Binder replacements against a DUF6075 family protein

The site on this DUF6075 family protein from the Bacillus subtilis group posed a mixed chemical problem. It offered exposed loop backbone that needed hydrogen-bond partners, beside a largely nonpolar helical surface bordered by charged side chains.

Target sequence: MYFQNDVHQKNFELICNNRILKAQSDPEYRVAAYILAIPEIHIRSFSDPFLSDGPFLWTVKYEEIQVEGCDDETFTSWQLVYDENGNKINSDEYEKLSSAHKALVDLAANLYNGRNEFNLCDSFSSWSHDSIATFQQALEIRFPETYKRLKDDREKIN

Starting binder sequence: RSEKEKKIAKELAEYVKDRGLDDAYIEVYIDEDGKPNIILRFHGDPEPVLDVAMEAIDYFLEKLKE

In silico complex, binder last:
Amino acid sequence: MYFQNDVHQKNFELICNNRILKAQSDPEYRVAAYILAIPEIHIRSFSDPFLSDGPFLWTVKYEEIQVEGCDDETFTSWQLVYDENGNKINSDEYEKLSSAHKALVDLAANLYNGRNEFNLCDSFSSWSHDSIATFQQALEIRFPETYKRLKDDREKIN
Amino acid sequence: RSEKEKKIAKELAEYVKDRGLDDAYIEVYIDEDGKPNIILRFHGDPEPVLDVAMEAIDYFLEKLKE
Repeated sequence: MYFQNDVHQKNFELICNNRILKAQSDPEYRVAAYILAIPEIHIRSFSDPFLSDGPFLWTVKYEEIQVEGCDDETFTSWQLVYDENGNKINSDEYEKLSSAHKALVDLAANLYNGRNEFNLCDSFSSWSHDSIATFQQALEIRFPETYKRLKDDREKIN
Repeated sequence: RSEKEKKIAKELAEYVKDRGLDDAYIEVYIDEDGKPNIILRFHGDPEPVLDVAMEAIDYFLEKLKE
């Protein structure tokens, strides 16, 4: 399994064992943990108390609201912040990422739940060999059977 | 971002489009500002999207060596 360095691997083991237990077996959670373990990304996300609920909730801005409950009680809730065009607003922690790391986070969020857009051209414009190797490993983690079949087929033809 | 990498990305987008590899899961276009875009959607059957992604990786790595 490819890791960018020993810290990437250590962070991955910690996330799988302590923060996102489903990442031990579920490919969607496992690829999320793999990317979140990258040191430059991990430092931005590890303090999120909701990481097990949604591995990428920290990437968008939320605001605290007061919601009326039963019997005149109010409670604190959180809702997404939208700009004037109806688009979600990136969090400050996401915006602190380099272009290369933003692209890896976008990839992982897309692989995790299928709703986030991933632009390959933007990614290749910012990625080094380490990021491309990370991309290849992420695809294998998310789709291990399909990735293996395609890799074997490509090697047979060549 | 280097001009070499931007040029390679544009050539890759044109290659994917010329091969007829774009579909509902793989959107390829060059926008009004000349920026290339290849949007990958990992919904449903992952095989066609992975095939394009793996080919794109090989193309990009090979062009970086030149």

The 66-residue minibinder paired its second strand with the target's loop at F118 and L120, and laid its second helix along target residues from F124 to R154. All structures and changes in binding were computed, and none was checked by experiment. Each design was made from the running best and compared with it.

The first design replaced L with M at position 50, in the binder's second helix, and ranked far worse. Leucine had rested against target L139, F143, T146 and L150, whereas the methionine variant could not be placed reliably on the target. A longer, more flexible chain may have suited this hollow less well than a compact, branched one.

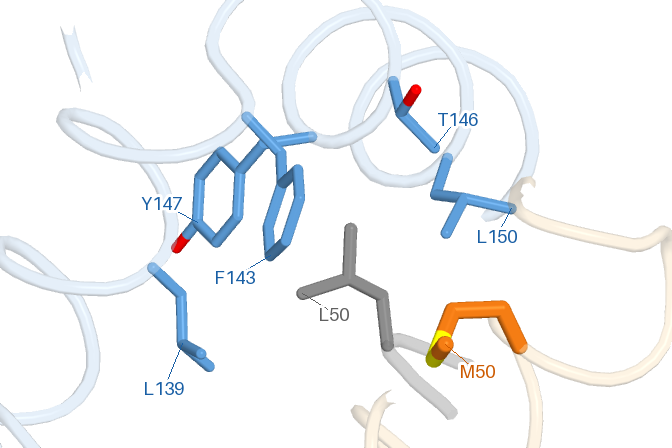
L to M at position 50, overlaid on the earlier pose near target L139, F143, T146, Y147 and L150, with the old side chain gray, the new one orange and target residues blue. The close-ups each come from a single predicted structure, whose polar contacts are dashed; only those that persist from model to model count as bonds in the text.

M to F at position 54, a turn further along, left predicted affinity about the same. The ring kept methionine's contacts with target Y147, L150 and R154 but not K151, and binder E47 lost touch with target T146. There seemed to be room for an aromatic group, but no reward for it.

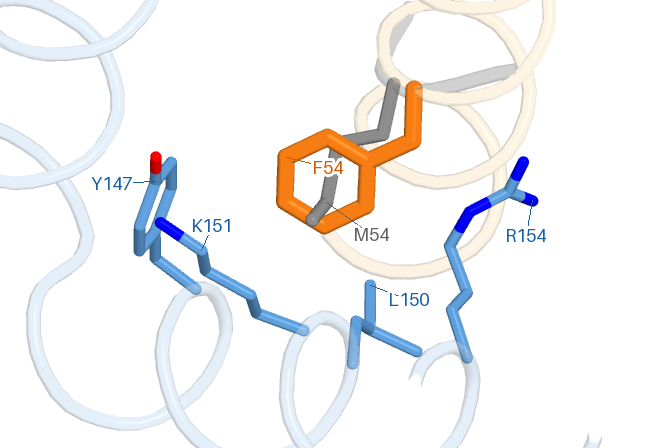
M to F at position 54, with target Y147, L150, K151 and R154.

P to Q at position 36, together with M to N at position 54, was strongly disfavored by the calculation. The strand proline had leaned on target C121, which glutamine only grazed. Asparagine lost target L150 and K151 and hardly reached Y147 and R154, while a backbone hydrogen bond from binder I38 to target N119 disappeared. Both replacements traded nonpolar packing for an amide, and either could have been responsible.

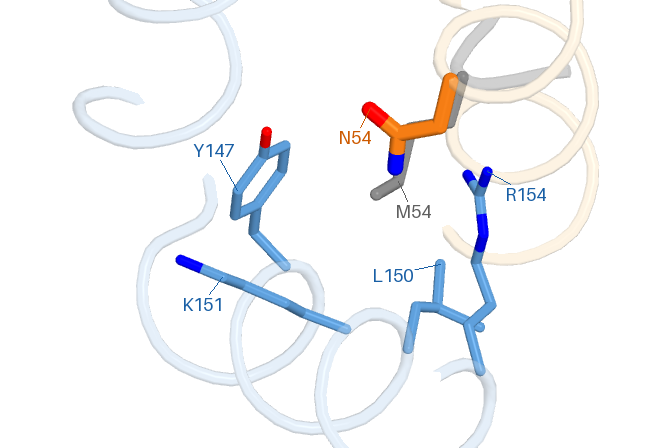
M to N at position 54, with target Y147, L150, K151 and R154.

A design with R to H at position 1 and F to L at position 42 ranked worse. Histidine gave the binder's free end a contact with target S125. In the loop after the strand, phenylalanine had spanned target L111, L139 and F143; leucine retained only L111, adding a backbone hydrogen bond to N110. Its shorter reach was the likelier cause, though it was not tested alone.

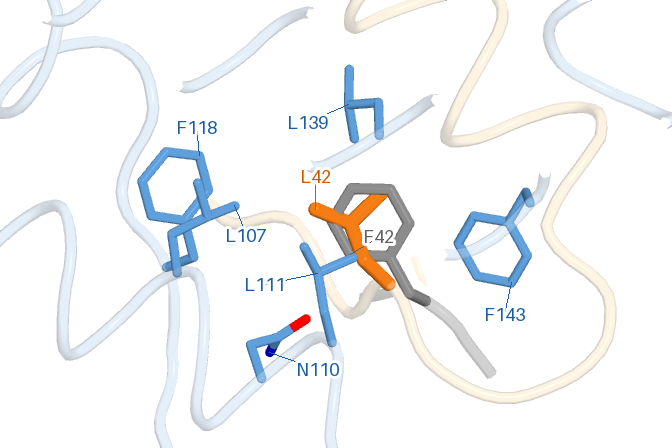
F to L at position 42, with target L107, N110, L111, F118, L139 and F143.

With R to Q at position 41, the binder was predicted to bind better. This loop residue exchanged a salt bridge with target E117 for a hydrogen bond to target N110, and binder I38 lost its backbone bond to target N119. Exposed salt bridges often contribute little because water competes for both charges, so the shorter, neutral amide may have anchored the loop more usefully. Q41 was carried forward in the new running best.

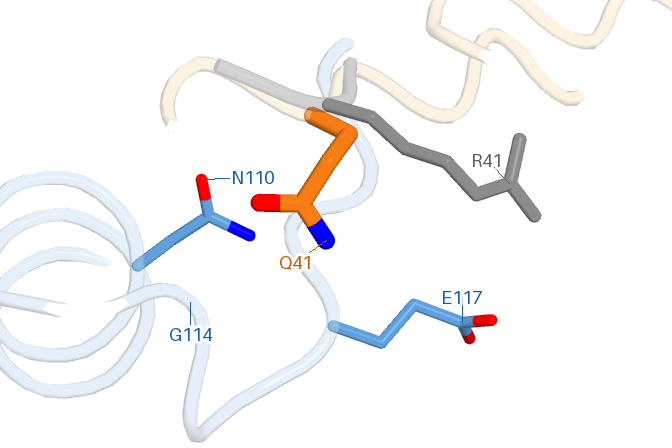
R to Q at position 41, with target N110, G114 and E117.

Combining L to W at position 40 with L to M at position 50 gave a much lower predicted affinity. No dependable complex emerged. The strand leucine at 40 had paired its backbone with target F118 and packed against F118 and L120. Tryptophan might have crowded that space, but methionine at 50 had already been strongly disfavored alone, so the ring's own effect remained unknown.

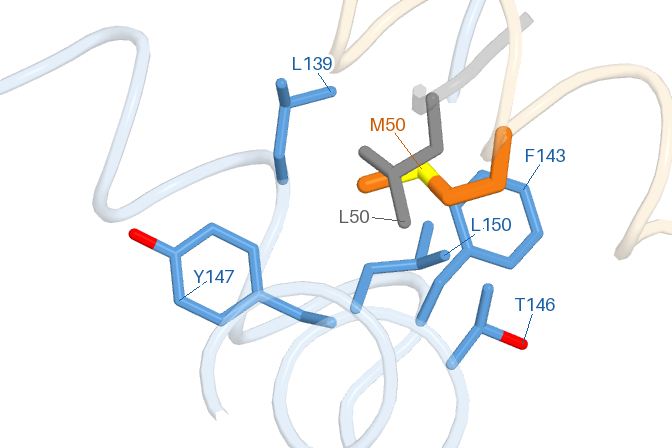
L to M at position 50, with target L139, F143, T146, Y147 and L150.

A to L at position 9 and F to L at position 60 together made little difference to the ranking. In the binder's first helix, leucine extended alanine's contact with target C121 to F124 and S125. In the second helix, the leucine at 60 held target F124 but let go of I132. A gain and a loss may have cancelled.

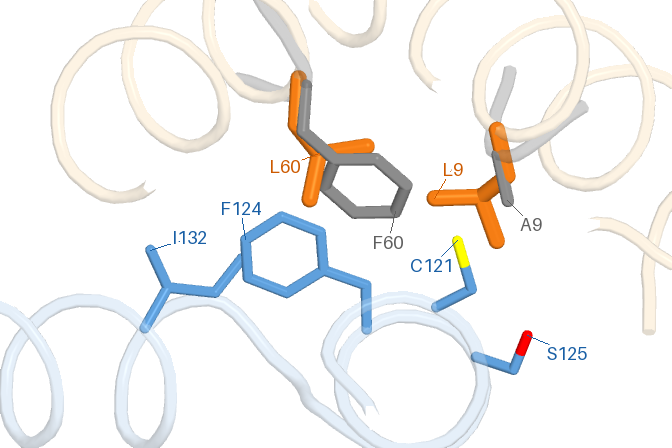
A to L at position 9 and F to L at position 60, with target C121, F124, S125 and I132.

The calculation was indifferent to E to D at position 47, early in the second helix. Aspartate preserved the salt bridge to target R149 while giving up glutamate's packing on T146 and L150. That packing appeared dispensable, although the need for the charge itself went untested.

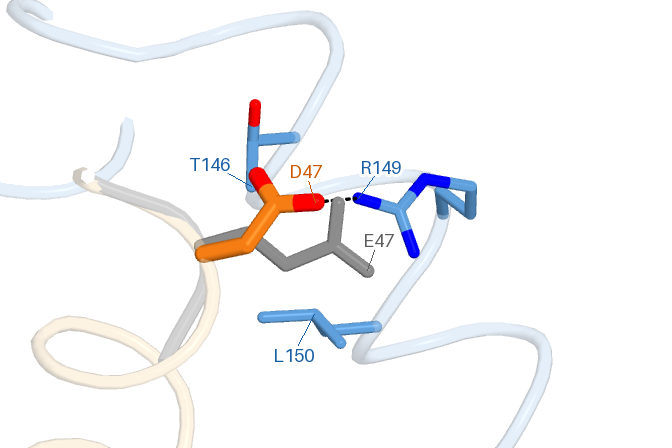
E to D at position 47, with target T146, R149 and L150.

L to K at position 40 was predicted to bind far worse. The model found no trustworthy arrangement of the two proteins, leaving no new contacts to inspect. Leucine had covered target F118 and L120 beside the paired backbones, and a charged amine would probably have been costly to remove from water in such a nonpolar place.

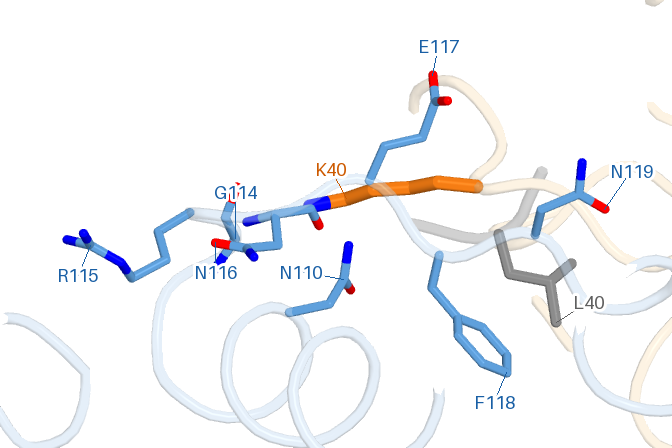
L to K at position 40, overlaid on the earlier pose near target N110, G114, R115, N116, E117, F118 and N119.

Predicted affinity fell with H to R at position 43, in the binder's loop. Histidine had lain against target N113; arginine lay against G114 instead, and binder Q41 picked up a contact with target E117. These small shifts did not clearly explain the decline.

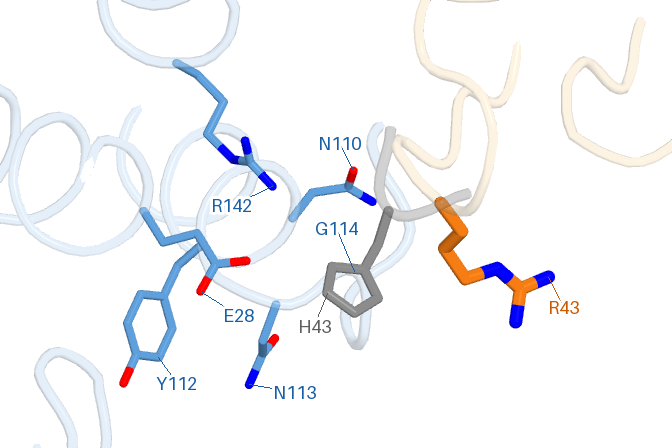
H to R at position 43, with target E28, N110, Y112, N113, G114 and R142.

A to L at position 9, this time with K to A at position 65, was strongly favored by the calculation. Leucine reached target F124 as well as C121, plausibly filling space that alanine had left open. Neither residue at 65, near the end of the second helix, made steady contact with the target, and binder D58 lost its salt bridge to target R154. The added packing offered the more visible explanation, but neither replacement was tested alone, and alanine could have helped the helix. Both joined Q41 in the running best.

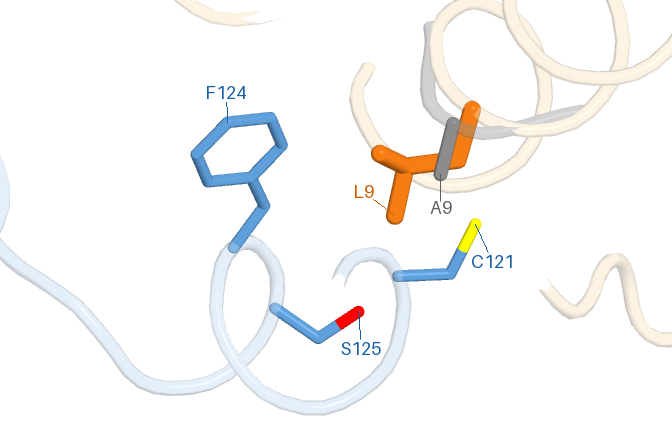
A to L at position 9, with target C121, F124 and S125.

The design carrying N to H at position 37 and E to D at position 55 ranked about level with the running best. On the strand, histidine took over asparagine's hydrogen bond to target N119; on the helix, aspartate maintained glutamate's salt bridge to target R154. Each preserved the polar role of the residue it replaced.

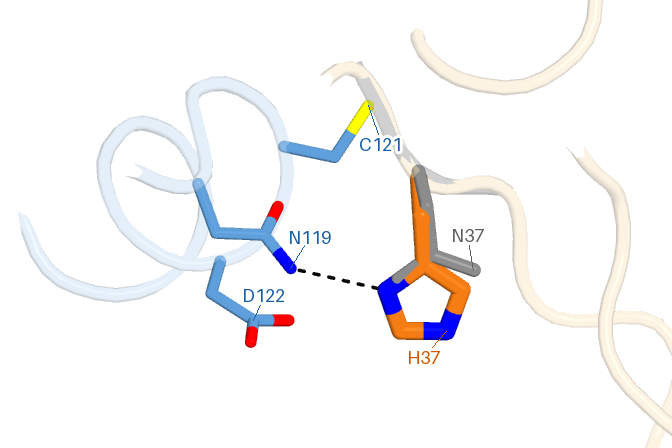
N to H at position 37, with target N119, C121 and D122.

M to I at position 54 with F to Y at position 60 brought no appreciable change in predicted binding. Isoleucine kept target Y147, L150 and K151 and added R154. Tyrosine kept the ring's packing on target F124 and I132 and formed a hydrogen bond to the backbone of F124. That bond may only have repaid the hydroxyl's lost interactions with water.

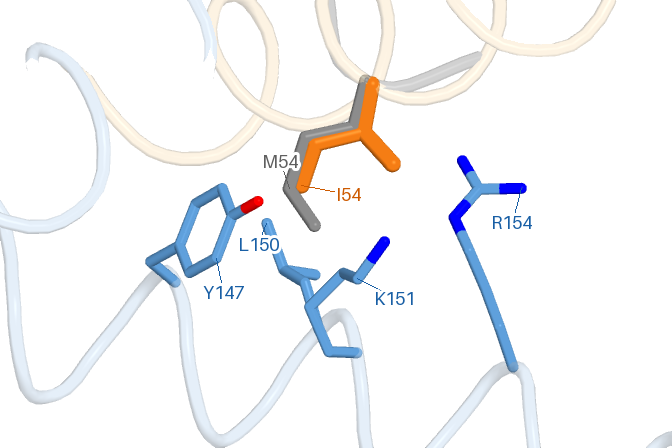
M to I at position 54, with target Y147, L150, K151 and R154.

P to L at position 46 and A to K at position 53 ranked far worse as a pair. The variant had no reliable docked position. Proline had sat against target F143 at the start of the second helix, while alanine had just brushed target F135 and L139. Losing proline's rigidity or pushing a long, charged chain toward those nonpolar residues could each have disturbed the fit.

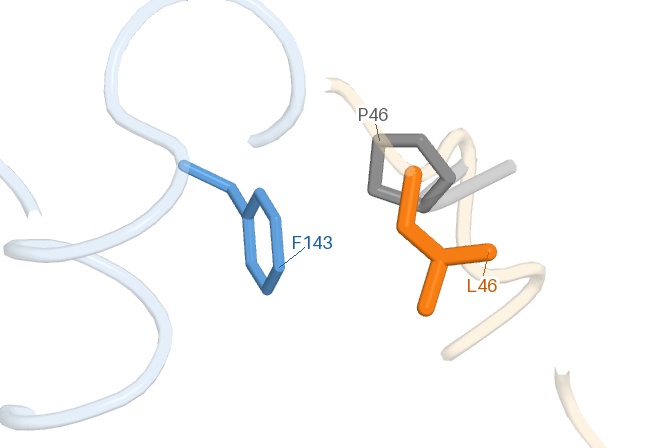
P to L at position 46, with target F143.

For I to R at position 39 with F to Y at position 42, predicted affinity was much lower. Arginine formed a salt bridge with target E117 but lost isoleucine's packing on N119. Tyrosine still touched target L111, L139 and F143, but lost F118 and the backbone bond to N110. Binder K35, P36 and N37 all lost their partners, and binder D31 came close to the like-charged target D122. Despite new contacts from binder L9 and Y29, the strand seemed to have been unsettled, by one replacement or both.

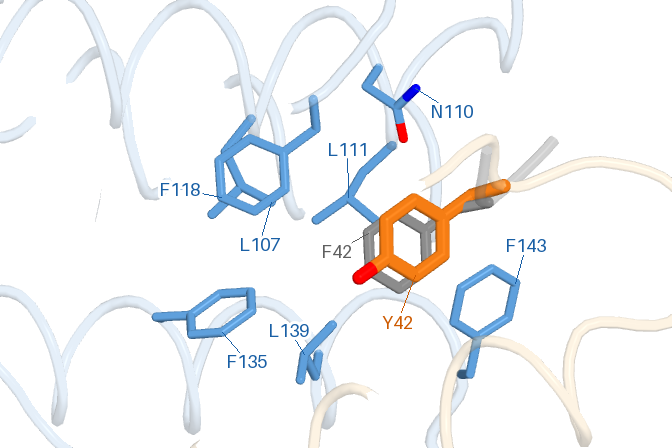
F to Y at position 42, with target L107, N110, L111, F118, F135, L139 and F143.

F to I at position 60 plus L to V at position 61 was disfavored by the calculation. Both original residues had packed against target I132. Isoleucine touched only target F124, and valine scarcely reached I132, so the smaller pair probably left that nonpolar side chain poorly covered. Their separate contributions were unresolved.

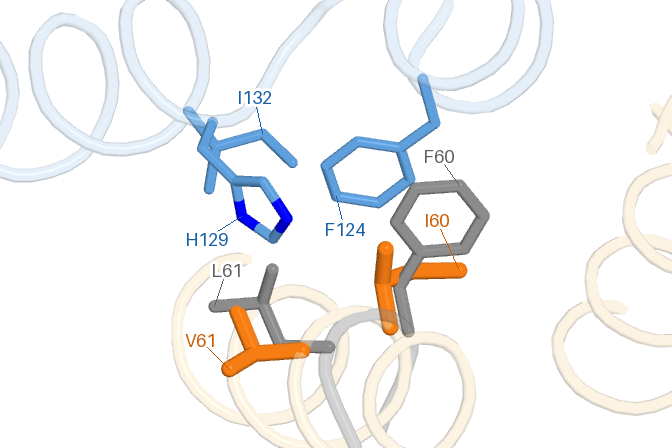
F to I at position 60 and L to V at position 61, with target F124, H129 and I132.

With E to Q at position 5 and L to Q at position 40, the design was predicted to bind worse. Position 5, in the first helix, only skimmed target S125 either way. Glutamine at 40 kept the backbone pairing with target F118 and added a backbone bond to N110, but lost leucine's packing on F118 and L120. New contacts from binder A56 to target L120 and binder D58 to target R154 did not compensate. As with lysine, the result suggested that position 40 needed a nonpolar side chain.

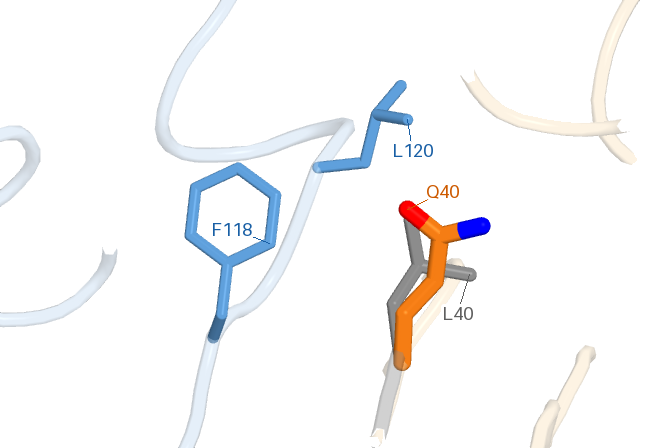
L to Q at position 40, with target F118 and L120.

L to M at position 9, alongside L to Y at position 50, ranked much worse. Methionine held target C121 but lost F124. Tyrosine touched the same target residues as leucine had, yet binder D51 lost its hydrogen bond and salt bridge to target R154, and binder M54 lost target Y147. The larger ring may have displaced the helix, consistent with a shape-sensitive position 50, although position 9 could have shared the cost.

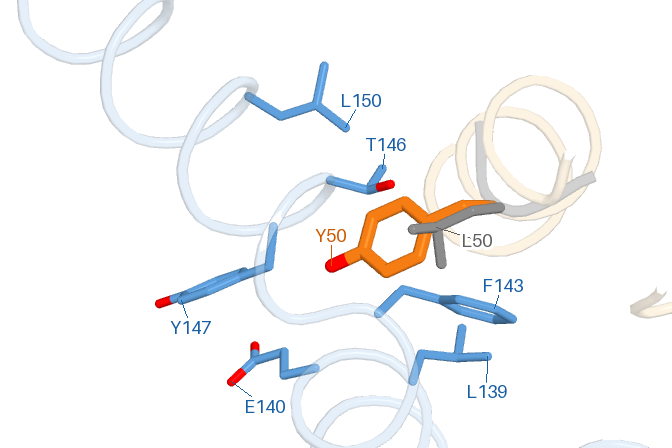
L to Y at position 50, with target L139, E140, F143, T146, Y147 and L150.

R to S at position 1 with M to F at position 54 was neither favored nor disfavored. Serine dropped a marginal contact with target S125, and phenylalanine kept target Y147 and L150 while exchanging K151 for R154. Binder F42 gained target L107 and binder D58 regained its salt bridge to target R154, without evident benefit.

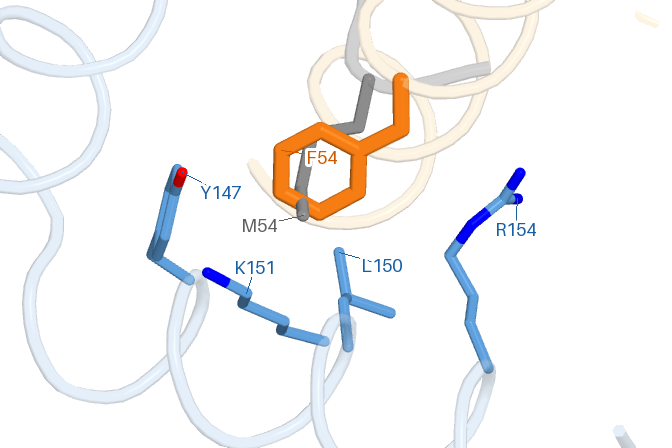
M to F at position 54, with target Y147, L150, K151 and R154.

The best design overall therefore carried A to L at position 9, R to Q at position 41 and K to A at position 65. It ranked far better than the start, with a confidently modelled interface.

Final binder sequence: RSEKEKKILKELAEYVKDRGLDDAYIEVYIDEDGKPNIILQFHGDPEPVLDVAMEAIDYFLEKLAE

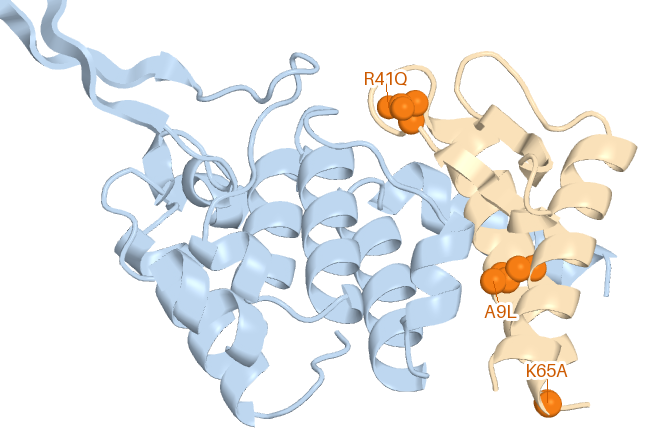
The final complex, with the target pale blue, the binder pale orange and side chains that differ from the start as orange spheres.

The predictions favored a binder whose strand paired with target F118 and L120 through positions 40 and 38, backed by closely fitting nonpolar side chains. Leucine was preferred at binder positions 40 and 50, and designs retaining F42 against target L111, L139 and F143 fared better than those replacing it. Around target C121, F124 and I132, the favored combination was binder L9, accompanied by the distant A65, with an aromatic ring at 60 and leucine at 61. Position 54 accepted methionine, phenylalanine or isoleucine. At the polar margin, the calculation preferred glutamine at 41 toward target N110 and histidine over arginine at 43, while either acid served at 47 and 55 opposite target R149 and R154.

The clearest replacements to avoid, by these predictions, were lysine at 40 and methionine at 50. Paired replacements also cautioned against amides at 36, 40 and 54, shrinking 60 and 61 together, tyrosine at 42 or 50, arginine at 39, and altering P46 and A53 together. Added hydrogen bonds and salt bridges generally did not make up for lost nonpolar fit.